A minibinder for a nucleoside diphosphate kinase regulator

Our target is a nucleoside diphosphate kinase regulator from Bacteroidota, possibly a single domain of it: MRTQLQITNLDYQRLFNLINSVRDTMKDDLHNIETLEQEIDRAKRIEPRKIGPDFVTMNSEVEVIDLASGRVMTFKLVYPQDADFKNNRLSVLSPLGSALIGYREGDEVEFRVPAGTKKVKITRILFQPEAKGEYAL

We begin with this 89-residue helical binder: SRLEQYLNFDANERQRELLKIAIRAYLEEGIISVEEAKRYAERVLDEMGIEDEEERRELIELFEDIYKYMLNQVKIQPNIVEALREYLE

Predicted complex (target, then binder):
Amino acid sequence: MRTQLQITNLDYQRLFNLINSVRDTMKDDLHNIETLEQEIDRAKRIEPRKIGPDFVTMNSEVEVIDLASGRVMTFKLVYPQDADFKNNRLSVLSPLGSALIGYREGDEVEFRVPAGTKKVKITRILFQPEAKGEYAL
Amino acid sequence: SRLEQYLNFDANERQRELLKIAIRAYLEEGIISVEEAKRYAERVLDEMGIEDEEERRELIELFEDIYKYMLNQVKIQPNIVEALREYLE
Repeated sequence: MRTQLQITNLDYQRLFNLINSVRDTMKDDLHNIETLEQEIDRAKRIEPRKIGPDFVTMNSEVEVIDLASGRVMTFKLVYPQDADFKNNRLSVLSPLGSALIGYREGDEVEFRVPAGTKKVKITRILFQPEAKGEYAL
Repeated sequence: SRLEQYLNFDANERQRELLKIAIRAYLEEGIISVEEAKRYAERVLDEMGIEDEEERRELIELFEDIYKYMLNQVKIQPNIVEALREYLE
């Protein structure tokens, strides 16, 4: 059963603004952006103080496992200006990043890659700002 | 490689070669059009001696998919350009 997405009010507002800022220049090139927009629109919006610690929020550190290869990956989910390949900071606009936001530990997600789709499972949230009292990150 | 993991791109040898062609089209040739990139890839396949018409069609279709994916990464992630450059090394 698919868990209803939960996105904090702050993350929703920032993601809404981000999507709008890139829409006109990237619309045809970034199909996952349209999917992300639909997902956040349907998500339950919640106060940062009330979101459970097992939901992926912006600036969370997340561990996933690639279900086909068994490879484990760990990264921080960030806004594009903070993306950093060398330090494993993944943009929320990337295919994987956009598929993860608002989902919960244990959820499986899919996203498009060249010549197919990839499926990963969220195994752990290593750090969530809201769980540590950081409500404005 | 770390770039392949970061892009969630479990490339086989052929896909890695096509990714390198896509990166060269972007960084070395300054190509930002999918159609121009496909023409560039056709020239590279000619130089490689790949003549089978069906094989060429399949490689160009895969190349287009990879090139678009790479361009989108460039648009959404700062500093990925440097990682693309390092991948050619």

The site is a largely nonpolar stretch of the target's strands, loops and short helices. The binder's first helix lies against target Phe85, Leu90 and Arg71. Its fourth helix runs from target Pro114 past Pro95 to Leu93 and Met26, and its fifth returns to Phe85. None of these binders has been made or assayed, so every structure and outcome is computed. We compare each candidate with the incumbent, the best design so far.

Our first candidate, Phe9→His/Leu62→Arg, is predicted to impair binding severely. In the starting design, binder Phe9 rests on target Pro114, while Leu62 only grazes target Ala115. Both edits replace a hydrophobic side chain with a polar one, and the model can no longer place the binder reliably. Aromatic rings sit well on proline, so weakening that pairing may matter, but we cannot separate the two edits.

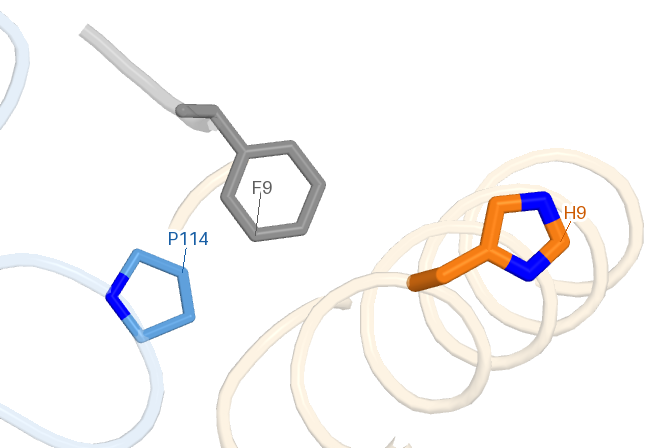
Phe9→His near target Pro114, with the variant laid onto the earlier pose; the old side chain is gray, the new one orange and the target's residues blue. These views use one predicted model apiece and draw its polar contacts as dashes; only those that persist from model to model count as bonds in the text.

Tyr6→Phe/Leu62→Lys brings a large predicted loss. Binder Tyr6 lies against target Phe85 and Leu90 and hydrogen-bonds to the backbone of Arg89. Phenylalanine keeps the ring but lacks the hydroxyl, and lysine puts a charge at the rim near target Ala115. Either could be responsible, and no dependable pose remains to inspect.

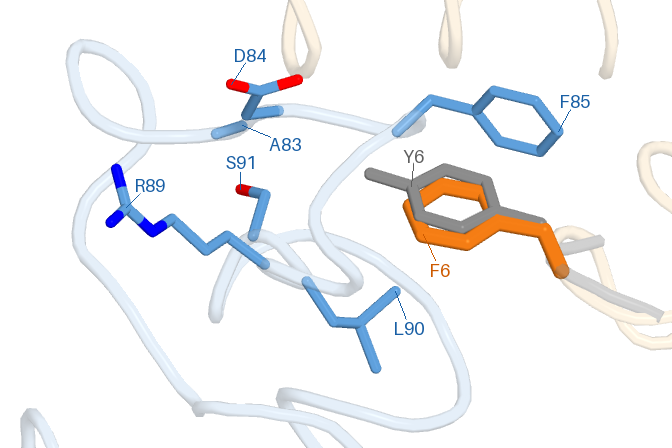
Tyr6→Phe beside target Phe85, Arg89 and Leu90.

Gln77→Met, on its own, is predicted to impair binding. Binder Gln77 sits in the loop after the fourth helix, touching target Ala83 and Ser91. Methionine has a similar reach without the polar amide, but the binder's placement becomes uncertain, so the contacts offer no explanation.

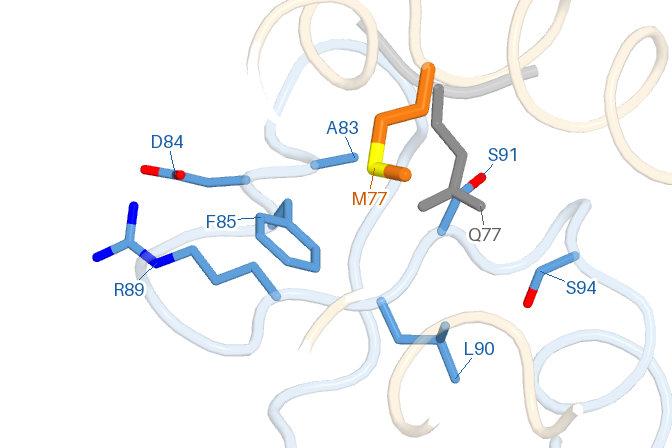
Gln77→Met near target Ala83, Phe85 and Ser91.

With Asn79→Ser, the binder is more likely to bind, by the model. Asn79, in the binder's fifth helix, only brushes target Ala83, whereas serine makes a hydrogen bond to the backbone of target Phe85. The shorter side chain seems to put its polar group just where this loop can use it. This becomes the incumbent, and Ser79 is carried forward.

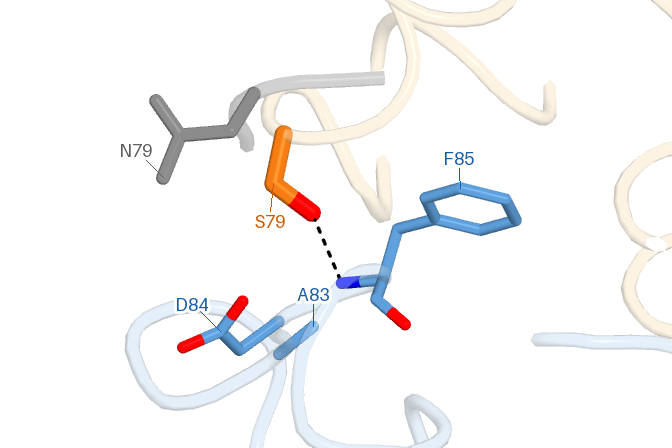
Asn79→Ser beside target Ala83, Asp84 and Phe85.

Gln5→Met/Leu62→Asn is predicted to be very damaging. Binder Gln5 lies along target Arg71, and methionine offers that charged neighbor little polar partnership. Asparagine, for its part, is a poorer helix former than leucine. The model finds no convincing complex, and the cause could lie with either edit.

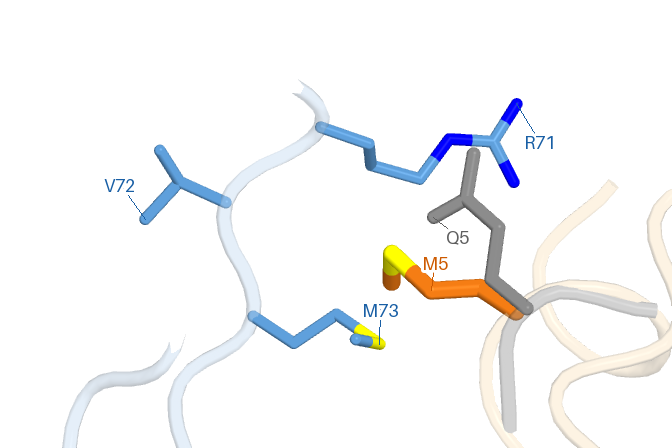
Gln5→Met near target Arg71, Val72 and Met73.

Leu62→Arg/Tyr69→Trp gives a predicted loss. In the incumbent, binder Tyr69 covers target Pro95 and Pro114. Tryptophan keeps only Pro114, and Arg62 finds no lasting partner. Binder Asp65 loses its hold on target Pro114 and Ala115, and Gln77 its hydrogen bond to the backbone of target Ser91, although Lys75 gains one to the backbone of target Thr25. The fourth helix may be shifting around the larger ring, but the edit at 62 could also contribute.

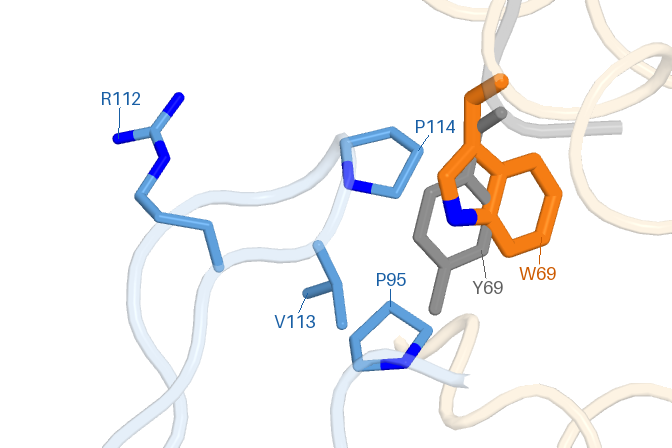
Tyr69→Trp among target Pro95, Val113 and Pro114.

Gln77→Met, now in the presence of Ser79, is predicted to be tolerated, with no real change. Methionine gives up the packing and backbone hydrogen bond at target Ser91 and lies against Ala83, Asp84 and Phe85. Elsewhere, binder Tyr6 loses its bond to target Arg89, and Asn8 leaves target Leu96. The new packing may offset these losses. So an edit's effect can depend on its background, though the incumbent keeps Gln77.

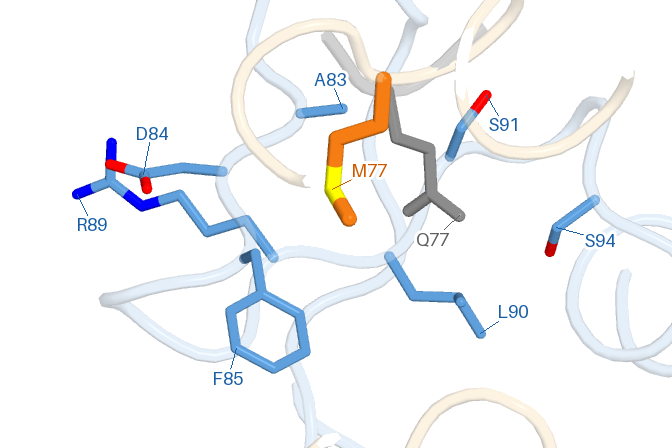
Gln77→Met with target Ala83, Asp84, Phe85 and Ser91.

Phe9→Lys/Asp65→Ser makes the binder far less likely to bind, by the model. Binder Phe9 and Asp65 both touch target Pro114, and Asp65 also hydrogen-bonds to the backbone of Ala115. Lysine has no ring, and serine may be too short to stand in for aspartate. The pose becomes unreliable, plausibly because the same target loop loses support from both.

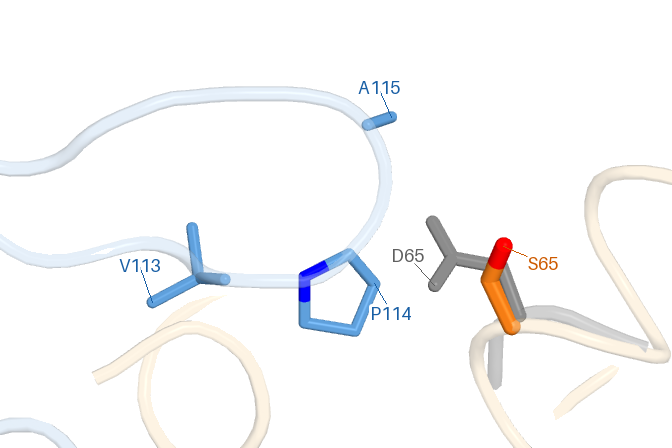
Asp65→Ser near target Val113, Pro114 and Ala115, with the variant laid onto the earlier pose.

For Lys68→Glu/Ile80→Phe, we get a steep predicted loss. Binder Lys68, on the fourth helix, has no consistent target partner, while Ile80, on the fifth, leans on target Phe85. A bulkier ring might crowd that spot, or the charge reversal might unsettle the binder. With no trustworthy pose, we cannot say which.

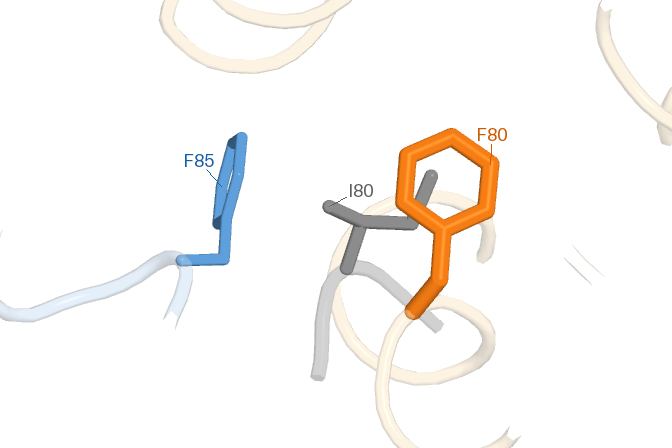
Ile80→Phe next to target Phe85.

Tyr6→Gln/Gln77→Met is predicted to impair binding. Met77 again trades target Ser91 for Asp84 and Phe85, and binder Asn8 moves from target Leu96 to Met73. Gln6 still touches target Phe85 but loses Leu90 and the bond to Arg89. Since Met77 alone is neutral on this incumbent, the edit at 6 is the likely cause. That neutral candidate also lacks the Arg89 bond, which points toward the value of the ring's packing.

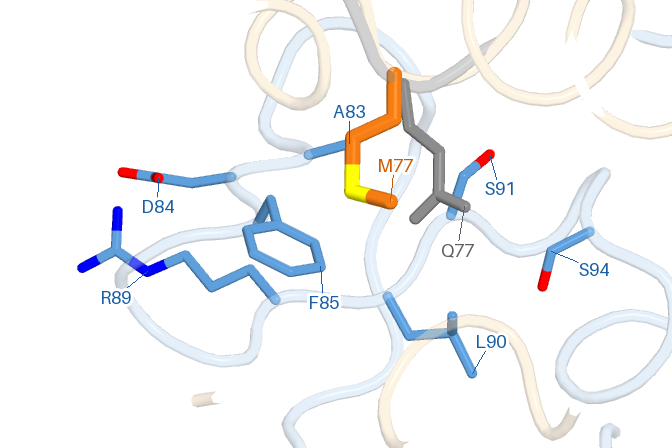
Gln77→Met near target Asp84, Phe85 and Ser91.

Gln73→Val is predicted to be damaging. Binder Gln73, on the fourth helix, just reaches target Ser94 and Pro95, and valine makes no sustained contact. The links from binder Tyr6 to target Arg89 and from Asn8 to target Leu96 also go, but they go in the tolerated Met77 candidate too, so they are an incomplete explanation. A short, branched side chain may simply fit this helical position poorly.

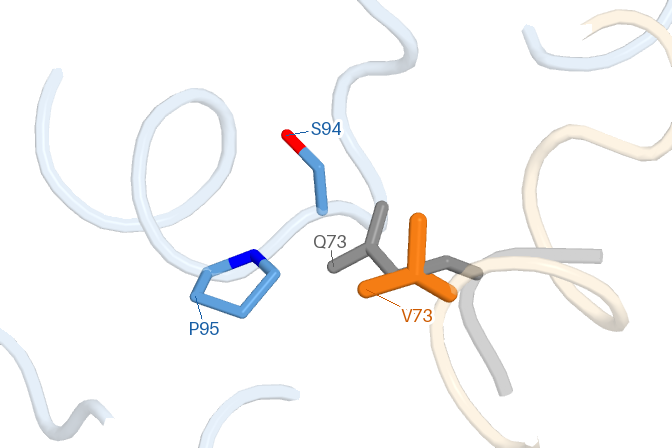
Gln73→Val beside target Ser94 and Pro95.

Lys75→Val is predicted to impair binding sharply. Binder Lys75, near the end of the fourth helix, lies against target Met26, and with valine the model cannot settle on a pose. Lysine has a long hydrocarbon stem as well as a charge, and valine probably lacks the reach to replace it.

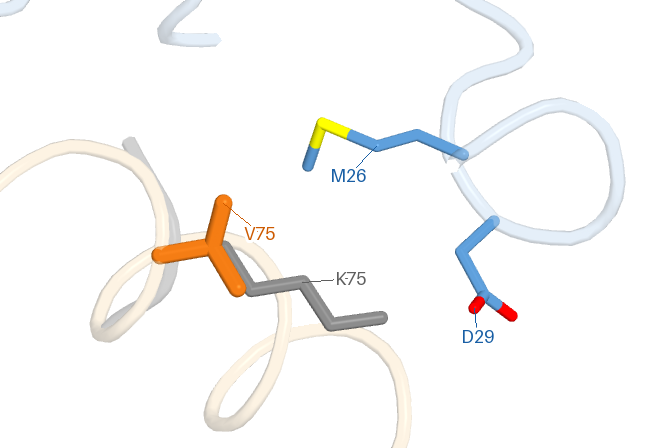
Lys75→Val near target Met26 and Asp29, with the variant laid onto the earlier pose.

Ser79→Met produces a large predicted loss. Methionine cannot reproduce the serine hydroxyl's bond to the backbone of target Phe85, it needs much more room, and no credible pose emerges. Of the three residues we have seen at binder position 79, the model prefers the smallest, which suggests a tight, polar spot.

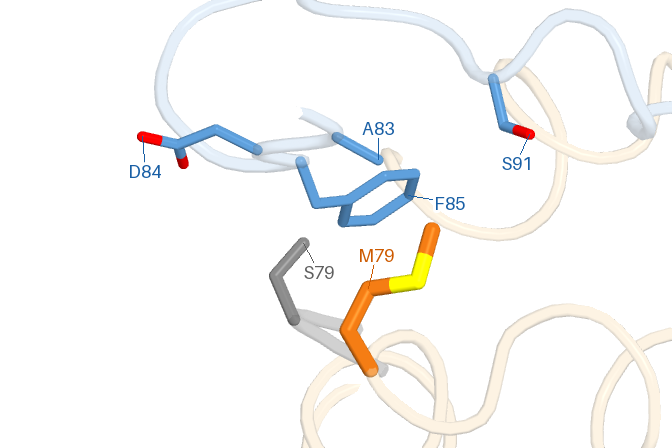
Ser79→Met beside target Ala83, Asp84 and Phe85.

With Tyr69→Leu, the binder is much less likely to bind, by the model. The tyrosine ring spans target Pro95 and Pro114, and with leucine the binder has no well-defined placement. As a lone edit, this tells us that hydrophobicity is not enough here. The two prolines seem to need a broad, flat face.

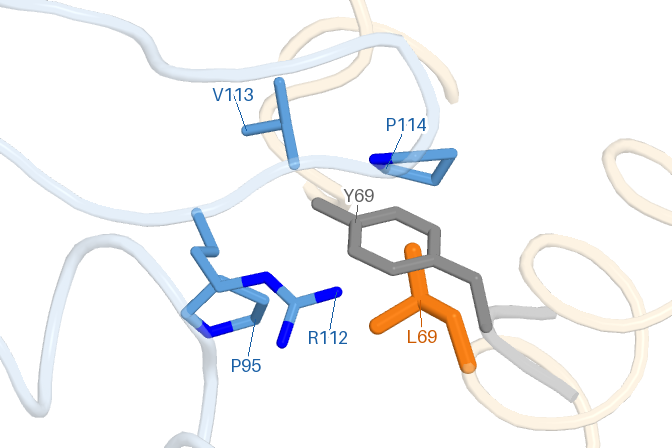
Tyr69→Leu among target Pro95, Val113 and Pro114.

Ile76→Val is predicted to improve binding. In the incumbent, binder Ile76 nestles against target Met26 and Leu93. Valine keeps both, adds Ser94 and forms a backbone hydrogen bond to target Ser91, while binder Gln77 lets go of target Ala83. Removing one carbon may let the helix end sit closer. Ile76 makes these same contacts in the starting design, though, so they are not unique to valine. The new incumbent carries Val76 and Ser79.

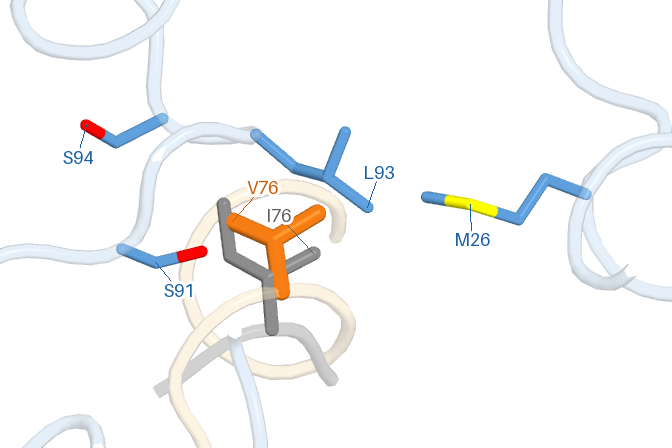
Ile76→Val with target Met26, Ser91, Leu93 and Ser94.

Tyr6→Phe/Ile80→Ala is predicted to be highly damaging. Phe6 keeps target Phe85 but loses Leu90 and the bond to Arg89, and Ala80 no longer reaches Phe85. Binder Arg2 loses its bonds to the backbone of target Phe85 and Lys86, and Gln5 leaves target Arg71, although Gln73 now rests on target Pro95. The first helix appears to loosen, but neither edit is isolated.

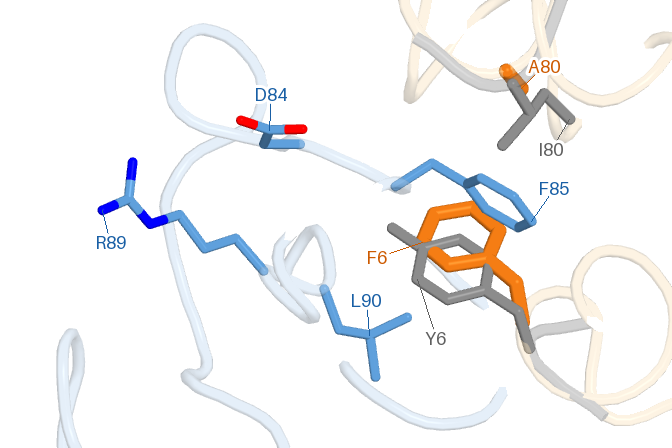
Tyr6→Phe/Ile80→Ala around target Phe85, Arg89 and Leu90.

Leu3→Ile/Gln5→Glu gives a predicted gain. Both positions lie on the binder's first helix. Ile3 rests on target Phe85 as leucine does, and Glu5 keeps the contact with target Arg71 while adding a salt bridge to it. That charge pairing is the natural explanation, although a better fit by isoleucine may share the credit. Both edits are kept.

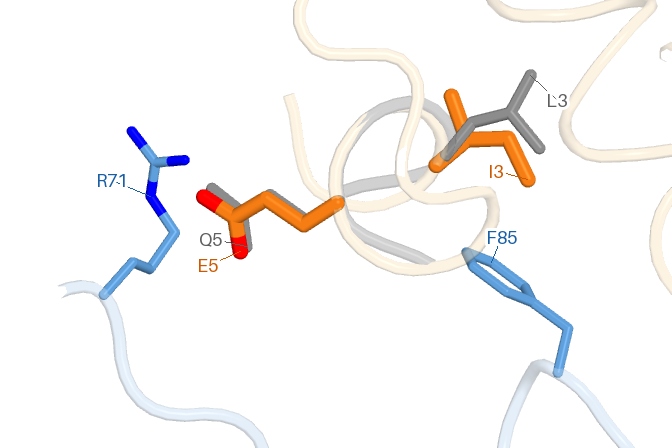
Leu3→Ile/Gln5→Glu beside target Phe85 and Arg71.

The best design overall is therefore Leu3→Ile/Gln5→Glu/Ile76→Val/Asn79→Ser. It has a confidently modelled interface and a large predicted gain over the start. Its sequence is: SRIEEYLNFDANERQRELLKIAIRAYLEEGIISVEEAKRYAERVLDEMGIEDEEERRELIELFEDIYKYMLNQVKVQPSIVEALREYLE

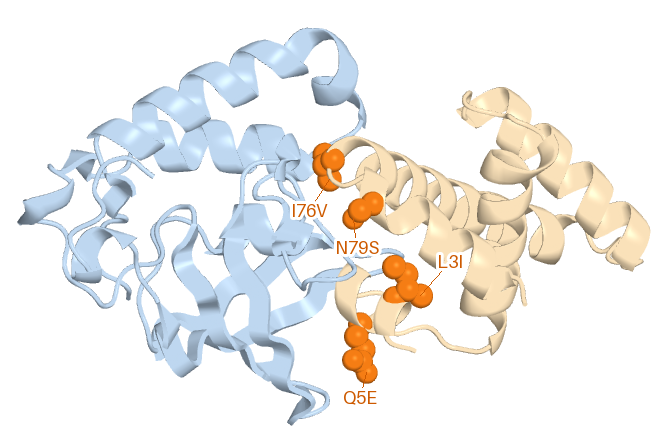
The whole final complex, with the target pale blue, the binder pale orange and the side chains that differ from the start as orange spheres.

So what does this target want? Around its Phe85, the predictions favor close packing from binder positions 3, 6 and 80, with tyrosine at 6 reaching target Leu90 and Arg89. They favor backbone hydrogen bonds to that same Phe85 from binder Arg2 and a small serine at 79. For the target's prolines, they favor tyrosine at 69, with Phe9 and Asp65 alongside Pro114, although those two were only edited in pairs. Near target Met26 and Leu93, they favor a long lysine at 75 and a compact valine at 76. Opposite target Arg71, the best design places a glutamate at 5.

The predictions argue against bulk at 79, leucine at 69, and valine at 73 or 75, while methionine at 77 is at best neutral. Every candidate with a polar replacement for Leu62 is also a predicted loss, though always with a second edit. What the model rewards here is keeping the aromatic contacts and making small changes in size and charge around them.